Mutating a minibinder against an HK97 gp10 family phage protein

Target, an HK97 gp10 family phage protein from Agrobacterium (possibly one domain of it): MADNNDALAFFDNIIHTGATTKSVDHVQKVLDGITEQRKIAEKMIKEKQKVFSKFDWATAINGPNGLVYKVKIGHFPITIGKGSSWEVKSIEDVIKVYDMAEKVIKEDIGGIRAAIIKRAEERGKRISENKGKKA

Starting binder, 93 residues: SEDLSEEQWARLVRDVEREMRRVFREMRRQPQLSRSLRRQYVRGYKKARYLYMNVPFEPLGQRAQQMMQQYEQAYDQLSEDDQEEILDIFDDL

Structure prediction before any mutation:
């Protein structure tokens, strides 16, 4: 057993090309999404827009005291602490949620990176199972 | 993303707009969207969003924003299953 692995290790330990394996960095995808959504929120402040796209992570909701914003991290959102969506009073506060989520993820607070990876793998498995229910 | 001329930006907007119309034409032909078409939809929306976020000429930015709105309106016409799969692709891309 070790002898066969030693032979393959020889080829892997020198510079090589060939069989490209697409490695999905689920954590980096969440971080890239945060960067994109923050830029969108910043542009909305500059242009005084109050309504997000359906494809954005934040949503404007009419409340009794004016607009509030429900924000999530991802469309199938990750959980941070005890919540997976948060309500804030301004688009500036939406950006603060994105900044804090970025910090939590970059610092791996509470094991968040493993949770992100597990959730993404579970979502991929669920999508594969759902392929046949339309046929 | 650099110092493109107004005409160069306008060409990019027209190209993305043409892509959008092609995607919508194909969506009308499919009662259930193929995986490939859903990915083309997401990529097309992201191109329109990139133009909206980056183009320095206000009328072109407004056209890019209108394309984003048209993608949203097309989304509203889809089945719940197609809508969910498009959101999965947004999170994956």
């Amino acid at each position: 057993m070790a002898d066969n692995n030693d032979a393959l290790a020889f080829f892997d330990n020198i510079i090589h090309t060939g069989a490209t394996t697409k490695s999905v960095d689920h954590v980096q995808k969440v971080l890239d999404g945060i960067t994109e959504q923050r830029k969108i929120a910043e542009k909305m402040i500059k242009e005084k827009q109050k309504v997000f796209s359906k494809f954005d992570w934040a949503t404007a909701i009419n409340g009794p005291n004016g607009l509030v914003y429900k924000v999530k991290i991802g469309h199938f959102p990750i959980t941070i602490g005890k919540g997976s969506s948060w309500e804030v009073k301004s688009i500036e506060d939406v950006i603060k949620v994105y900044d804090m989520a970025e910090k939590v993820i970059k610092e791996d607070i509470g094991g968040i990176r493993a949770a992100i990876i597990k959730r993404a793998e579970e979502r991929g498995k669920r999508i594969s199972e759902n392929k046949g229910k339309k046929a | 993303s650099e110092d493109l001329s107004e005409e160069q930006w306008a060409r990019l907007v027209r190209d993305v707009e043409r892509e959008m119309r092609r995607v919508f034409r194909e969506m009308r032909r499919q009662p259930q969207l193929s995986r490939s078409l859903r990915r083309q939809y997401v990529r097309g929306y992201k191109k329109a969003r990139y133009l909206y976020m980056n183009v320095p000429f206000e009328p072109l930015g407004q056209r890019a924003q209108q394309m984003m709105q048209q993608y949203e309106q097309a989304y509203d016409q889809l089945s719940e299953d197609d809508q969910e799969e498009i959101l999965d692709i947004f999170d994956d891309l």

The site combines two target loop segments, E47 to F55 and G74 to F76, with helical residues including E36, I40, K43, I127 and K134. The binder's helices 2 and 3 lie along the first segment, helix 4 covers the second, and all three reach target F55.

The structures and changes in binding described here are all computed, not measured. Each round mutates the best design so far and is compared with it, and its mutations carry forward only where I say so.

1. E84R with D91L is predicted to destabilize the complex. Binder D91 lies against target G74 and H75 and hydrogen-bonds to the backbone of H75 and F76, bonds that a leucine side chain cannot make. At 84, a glutamate resting on target F76 becomes an arginine close to target R126, bringing two positive charges together. Either change could explain the loss.

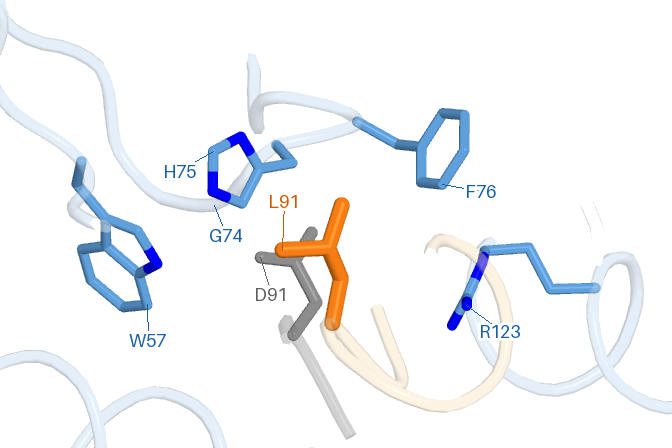
D91L near target G74, H75, F76 and R123, with the old side chain in gray, the new one in orange and target residues in blue. Each close-up shows one of several predicted models, with close polar atoms joined by dashes; the text follows the consensus of the predictions, so the two can differ.

2. The pair M53V and F90Y is also predicted to destabilize the complex. Binder M53 stretches across target K39, I40 and K43, whereas the shorter, branched valine only grazes K43. Y90 keeps the contact with target F55 and adds H75. The lost reach at 53 seems the likelier cause, though the tyrosine is not tested alone.

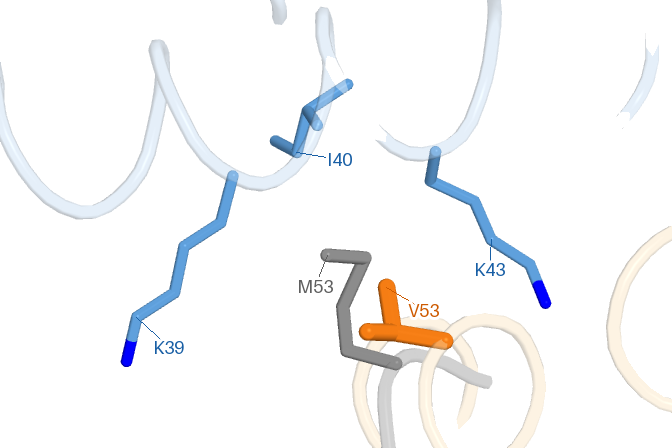
M53V beside target K39, I40 and K43.

3. With P31G and F90M, predicted stability is essentially unchanged. Neither residue at loop position 31 has a lasting hold on the target. M90 sits against target F55 just as the phenylalanine does, which suggests that a flexible hydrophobic side chain can stand in for the ring.

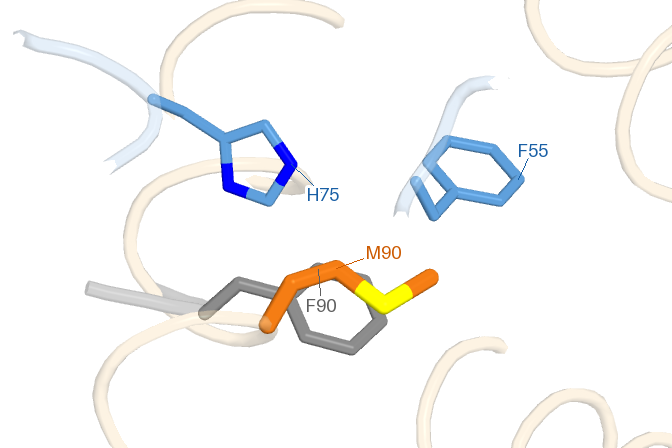
F90M beside target F55 and H75.

4. M53Y plus E84Q is predicted to destabilize the complex severely. Of the methionine's three target partners, tyrosine retains only I40, while Q84 gives up the contact with target F76. Both replacements at 53 so far cover less of the target helix, so methionine's long, unbranched shape may matter, although E84Q could share the blame.

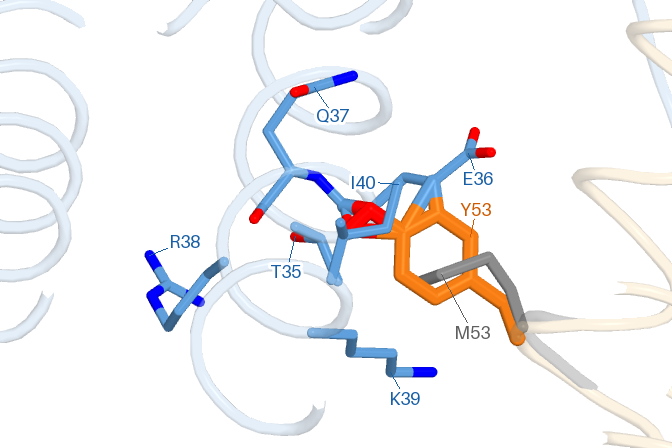
M53Y near target E36, K39 and I40, with the old binder laid onto the new pose.

5. R38L and M68Q together are predicted to stabilize the complex, and both carry forward. Neither position engages the target consistently before or after, so their own contacts don't explain the gain. The binder does settle differently: its L33 backbone hydrogen-bonds to target K131, and its K46 pairs with target E36. Binder R49 leaves target E36 and I40 to bond with the target's V51 backbone. The benefit is probably indirect and cannot be assigned to either mutation.

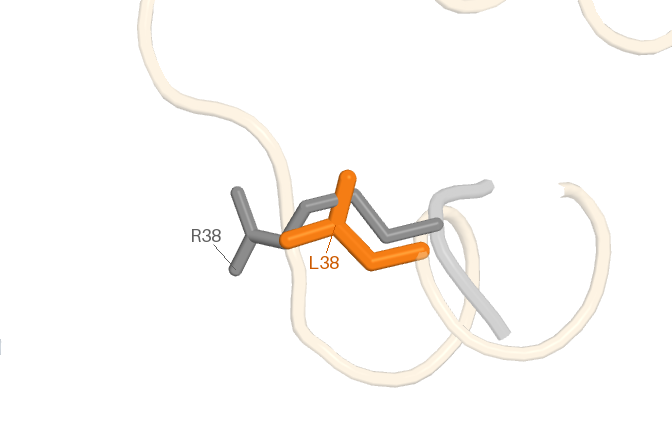
R38L, with no target residue close enough to be drawn.

6. For Y41L and E84I, the prediction is no real change in stability. Binder Y41 only brushes target F55 in this pose, so leucine has little to lose. E84 now lies against target F76 and I127 and forms a salt bridge with R126. Isoleucine keeps both nonpolar contacts without the bridge, suggesting that the charge is dispensable.

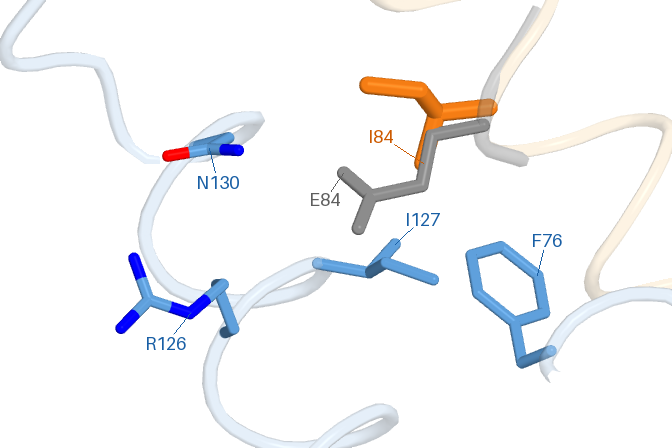
E84I among target F76, R126, I127 and N130.

7. E84N with D92I leaves the complex about as stable in the prediction. N84 still meets target F76 but loses I127 and the R126 salt bridge. I92 makes only glancing contacts where the aspartate has a backbone hydrogen bond to target K29. Binder M53 gains a backbone bond to target K43, which may compensate, but neither acid looks essential.

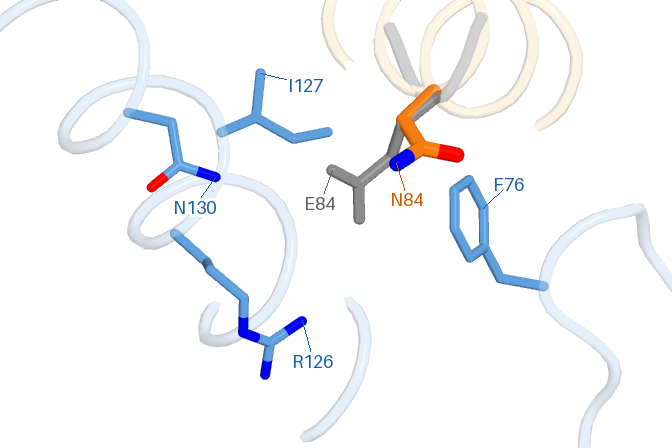
E84N among target F76, R126, I127 and N130.

8. The combination of E84A and D88P is predicted to destabilize the complex sharply. Alanine loses all of position 84's contacts. Binder D88 lies along target R123 and I127 and pairs with the R123 charge, while proline scarcely reaches that arginine. Proline also lacks the backbone NH that a helix needs, so it may distort helix 4. The binder moves, losing the bonds to target K131, E36 and V51 gained in round 5.

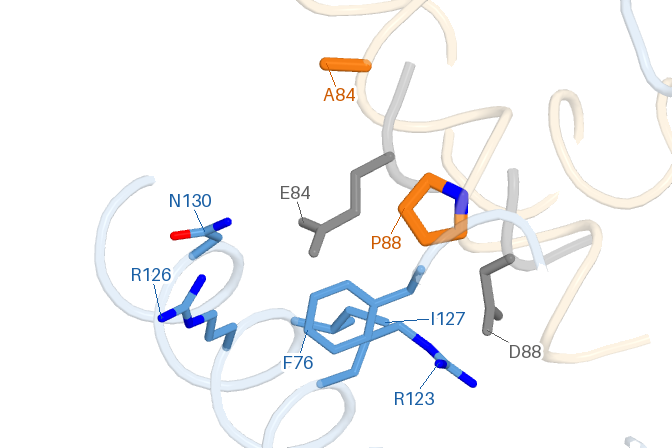
D88P and E84A facing target F76, R123, R126 and I127.

9. D88M together with D91H is predicted to destabilize the complex. M88 touches target F76, R123 and I127 but cannot form the R123 salt bridge. H91 rests against target K29 instead, abandoning the aspartate's hydrogen bonds to target H75 and F76. As in round 1, losing those bonds accompanies a setback, and extra nonpolar contact at 88 apparently does not make up for the missing acids.

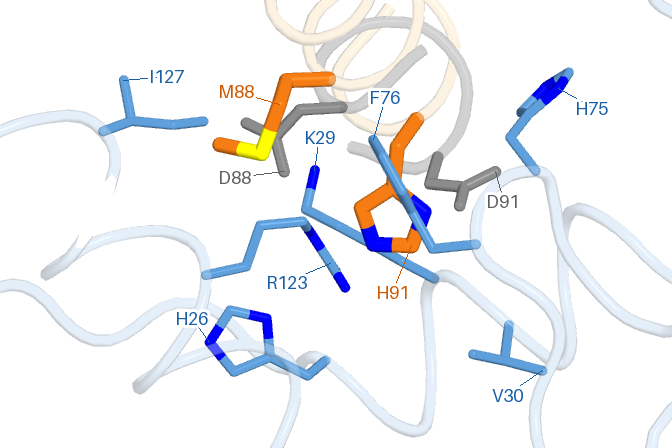
D91H and D88M near target K29, H75, F76, R123 and I127.

10. L87E and F90S are predicted to destabilize the complex by a wide margin. Binder L87 fits against target F55, H75 and F76, and F90 covers F55 and H75. Both replacements lose F55, although S90 hydrogen-bonds to H75. Putting a charge and a small polar group against this aromatic patch probably sacrifices much of the benefit of burying it.

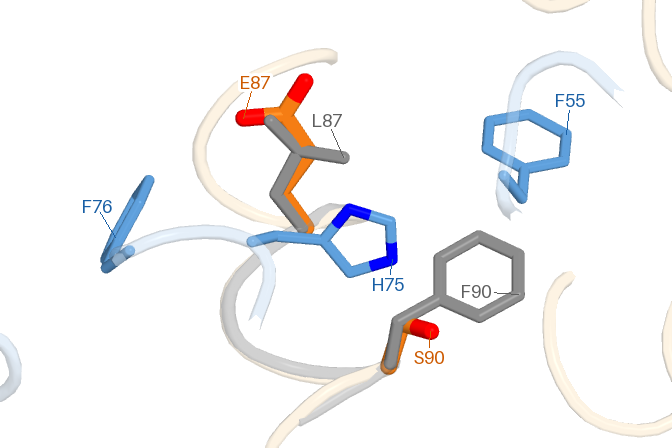
L87E and F90S against target F55, H75 and F76.

11. R49K with N54M makes little difference to predicted stability. Lysine preserves binder R49's salt bridge with target D56, and exchanges the bond to the target's V51 backbone for one to S53 and a contact with I40. Position 54 hardly reaches the target in either form. A long, positive side chain seems to be enough at 49.

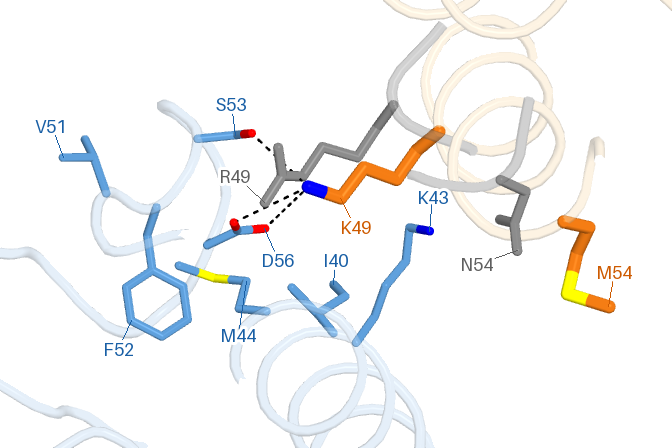
R49K and N54M near target I40, K43, V51, S53 and D56.

12. Introducing R49V and E85A is predicted to destabilize the complex. Valine only skims target S53, with no salt bridge to D56 or bond to V51. Alanine gives up binder E85's contact with target I127 and its salt bridge with K131. The tolerated lysine in round 11 fits a need for charge at 49, but two charge pairs disappear here and their costs cannot be separated.

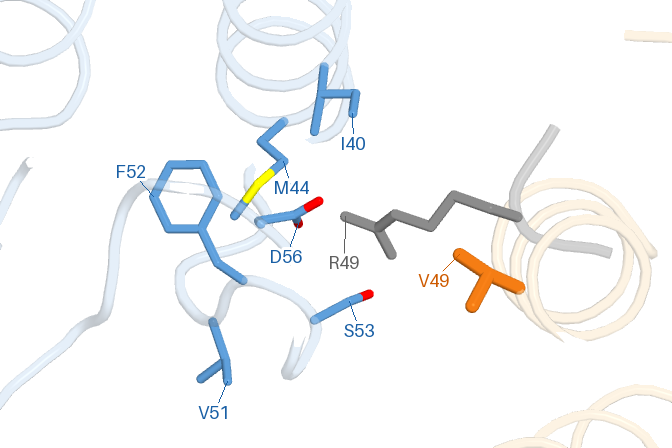
R49V near target V51, S53 and D56.

13. Y45F with D92S is predicted to stabilize the complex, and both join the best design so far. F45 keeps its ring against target F55 but has no hydroxyl to bond with target S53. S92 retains only a faint contact with target K29, while binder Y52 gains a hydrogen bond to the target's V51 backbone. Since both mutated positions lose bonds, their contacts don't account for the gain. A fully nonpolar ring may suit F55 better, but the serine could contribute too.

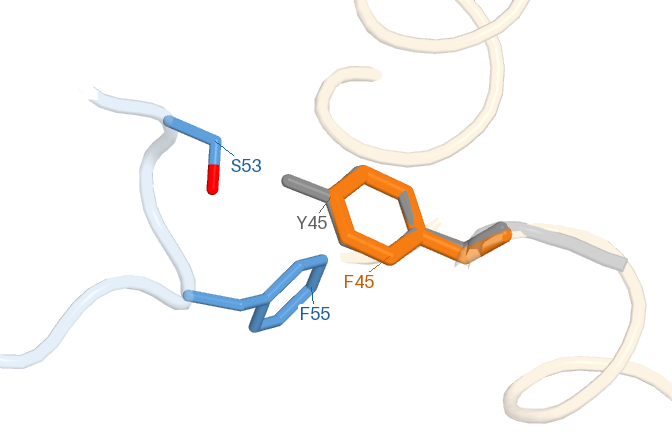
Y45F beside target S53 and F55.

14. After S5T and D91E, the complex is predicted to be about equally stable. Binder position 5 stays off the interface. E91 hydrogen-bonds to the backbone of target H75 and F76 and adds a salt bridge with R123. Set against the leucine and histidine tried earlier, this suggests that a carboxylate able to accept backbone hydrogen bonds matters more than its exact length.

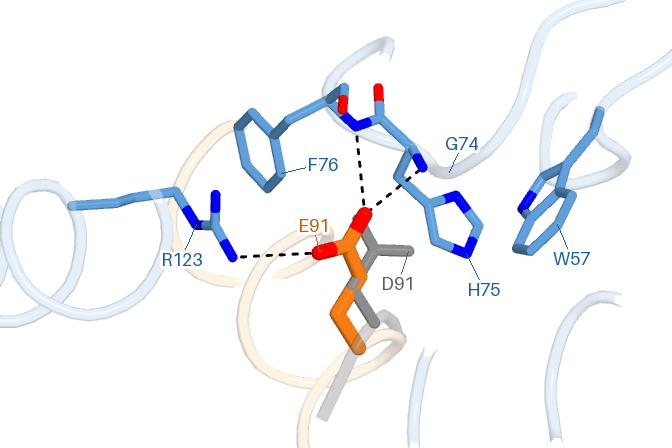
D91E near target H75, F76 and R123.

15. A large destabilization of the complex is predicted for L87Y with F90M. Both residues keep their partners, target F55 and H75 plus F76 for position 87, so the local contacts don't explain it. Farther away, binder L33 and D81 lose their bonds to target K131 and K134. Because F90M was tolerated in round 3, albeit in an earlier design, I suspect the tyrosine's bulk or hydroxyl.

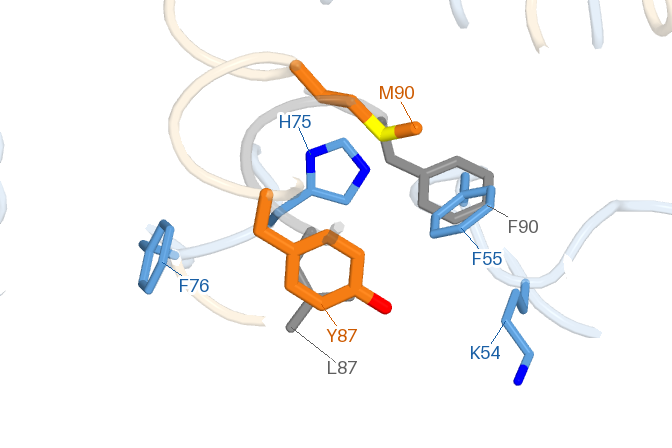
L87Y and F90M against target F55, H75 and F76.

16. S34G plus L87W is predicted to destabilize the complex. Glycine removes a marginal contact with target K131 and may loosen the binder loop, where Q32 loses target K134. Tryptophan meets the same three target rings as leucine. Together with round 15, this hints that a larger aromatic residue fits poorly at 87, even though it touches the same partners.

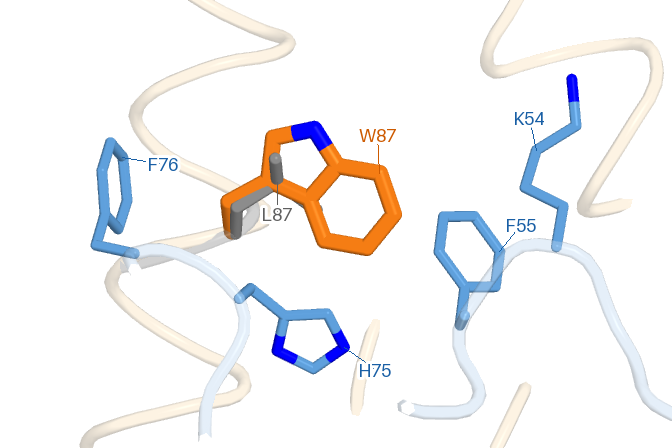
L87W against target F55, H75 and F76.

17. E84Y and D88K are predicted to destabilize the complex as well. Y84 lies against target F76 and R126, and K88 touches only F76, so both salt bridges and both contacts with target I127 vanish. The binder also loses links to target K131 and K134. Position 84 has shed its charge without harm before, which makes the charge reversal at 88, near target R123, the stronger suspect.

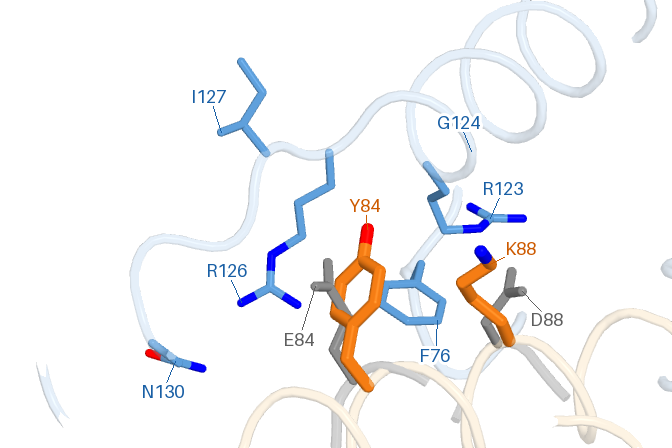
E84Y and D88K facing target F76, R123, R126 and I127.

18. R35L with Y52R is predicted to destabilize the complex drastically. Before the change, binder R35 only brushes target I127 and K131, while Y52 lies against target K50 and makes backbone hydrogen bonds involving K50 and V51. The variant cannot be placed reliably on the target, so its contacts are unknown. Trading a ring for a positive charge near target K43 and K50 is a plausible but unproven cause.

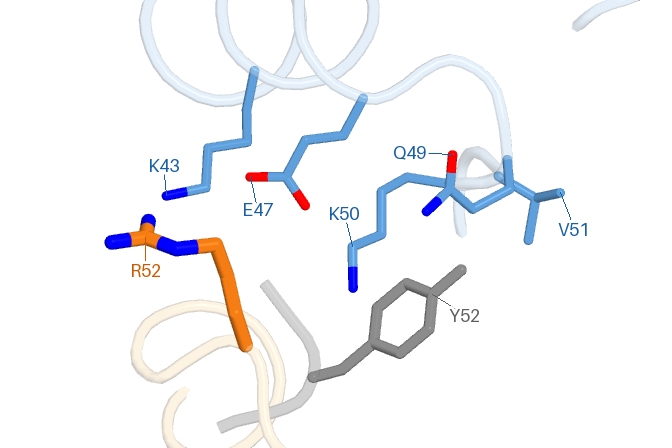
Y52R near target K43, K50 and V51, with the variant laid onto the earlier design's pose.

19. The prediction for S34P and E72R is that they destabilize the complex. Proline drops the slight contact with target K131. Binder E72 rests against target K54 and hydrogen-bonds to its backbone, whereas arginine touches target F55 instead, perhaps repelled by the lysine. The binder repositions and picks up target F11 and I14, but its Q32, R49 and Y52 each lose an interaction.

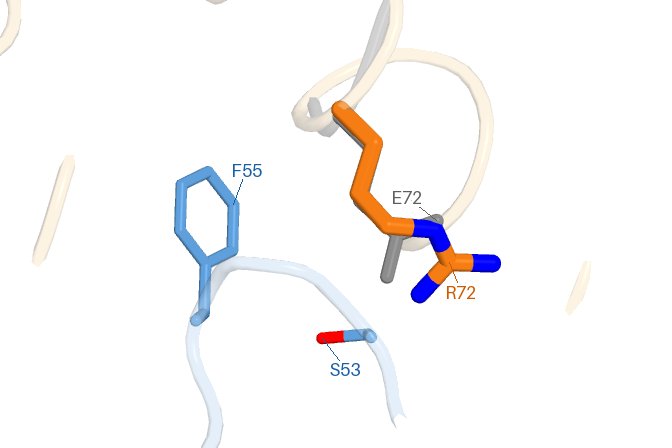
E72R near target S53 and F55, with the old binder laid onto the new pose.

The best design overall comes from round 13. It carries R38L, Y45F, M68Q and D92S, has a confidently modelled interface, and is predicted to form a more stable complex than the starting binder.

Final binder: SEDLSEEQWARLVRDVEREMRRVFREMRRQPQLSRSLLRQYVRGFKKARYLYMNVPFEPLGQRAQQMQQQYEQAYDQLSEDDQEEILDIFDSL

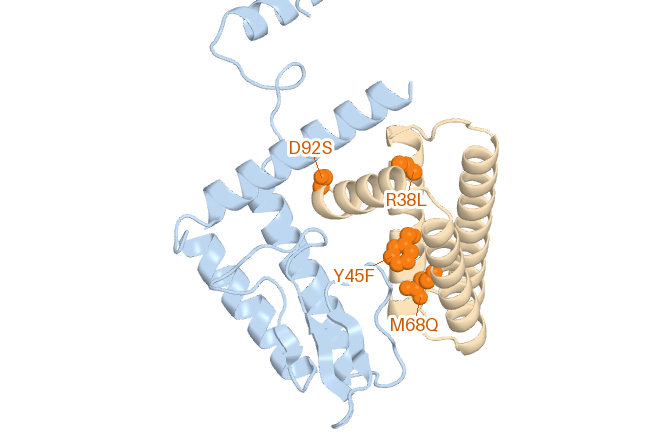
The final complex, with the target in pale blue, the binder in pale orange and the side chains that differ from the start as orange spheres.

So what does this target want? The predictions favor hydrophobic cover for its F55, H75 and F76, supplied by binder F45, Y75, L87 and F90. Leucine looks best of the residues tried at 87, while 90 appears to accept methionine. On helix 2, they favor keeping Y52 against the target loop and a long, flexible M53 across target I40 and K43.

Around that core, the predictions favor an acid at binder 91 for the target's H75 and F76 backbone, an acid at 88 for target R123, and arginine or lysine at 49 for target D56. Binder E72 and E85, facing target K54 and K131, also look worth keeping, while 84 and 92 tolerate some uncharged replacements. Since every mutation was tested in a pair, these assignments remain inferences. The changes to avoid are polar or oversized residues in the hydrophobic core, proline within helix 4, and new positive charges facing the target's lysines and arginines.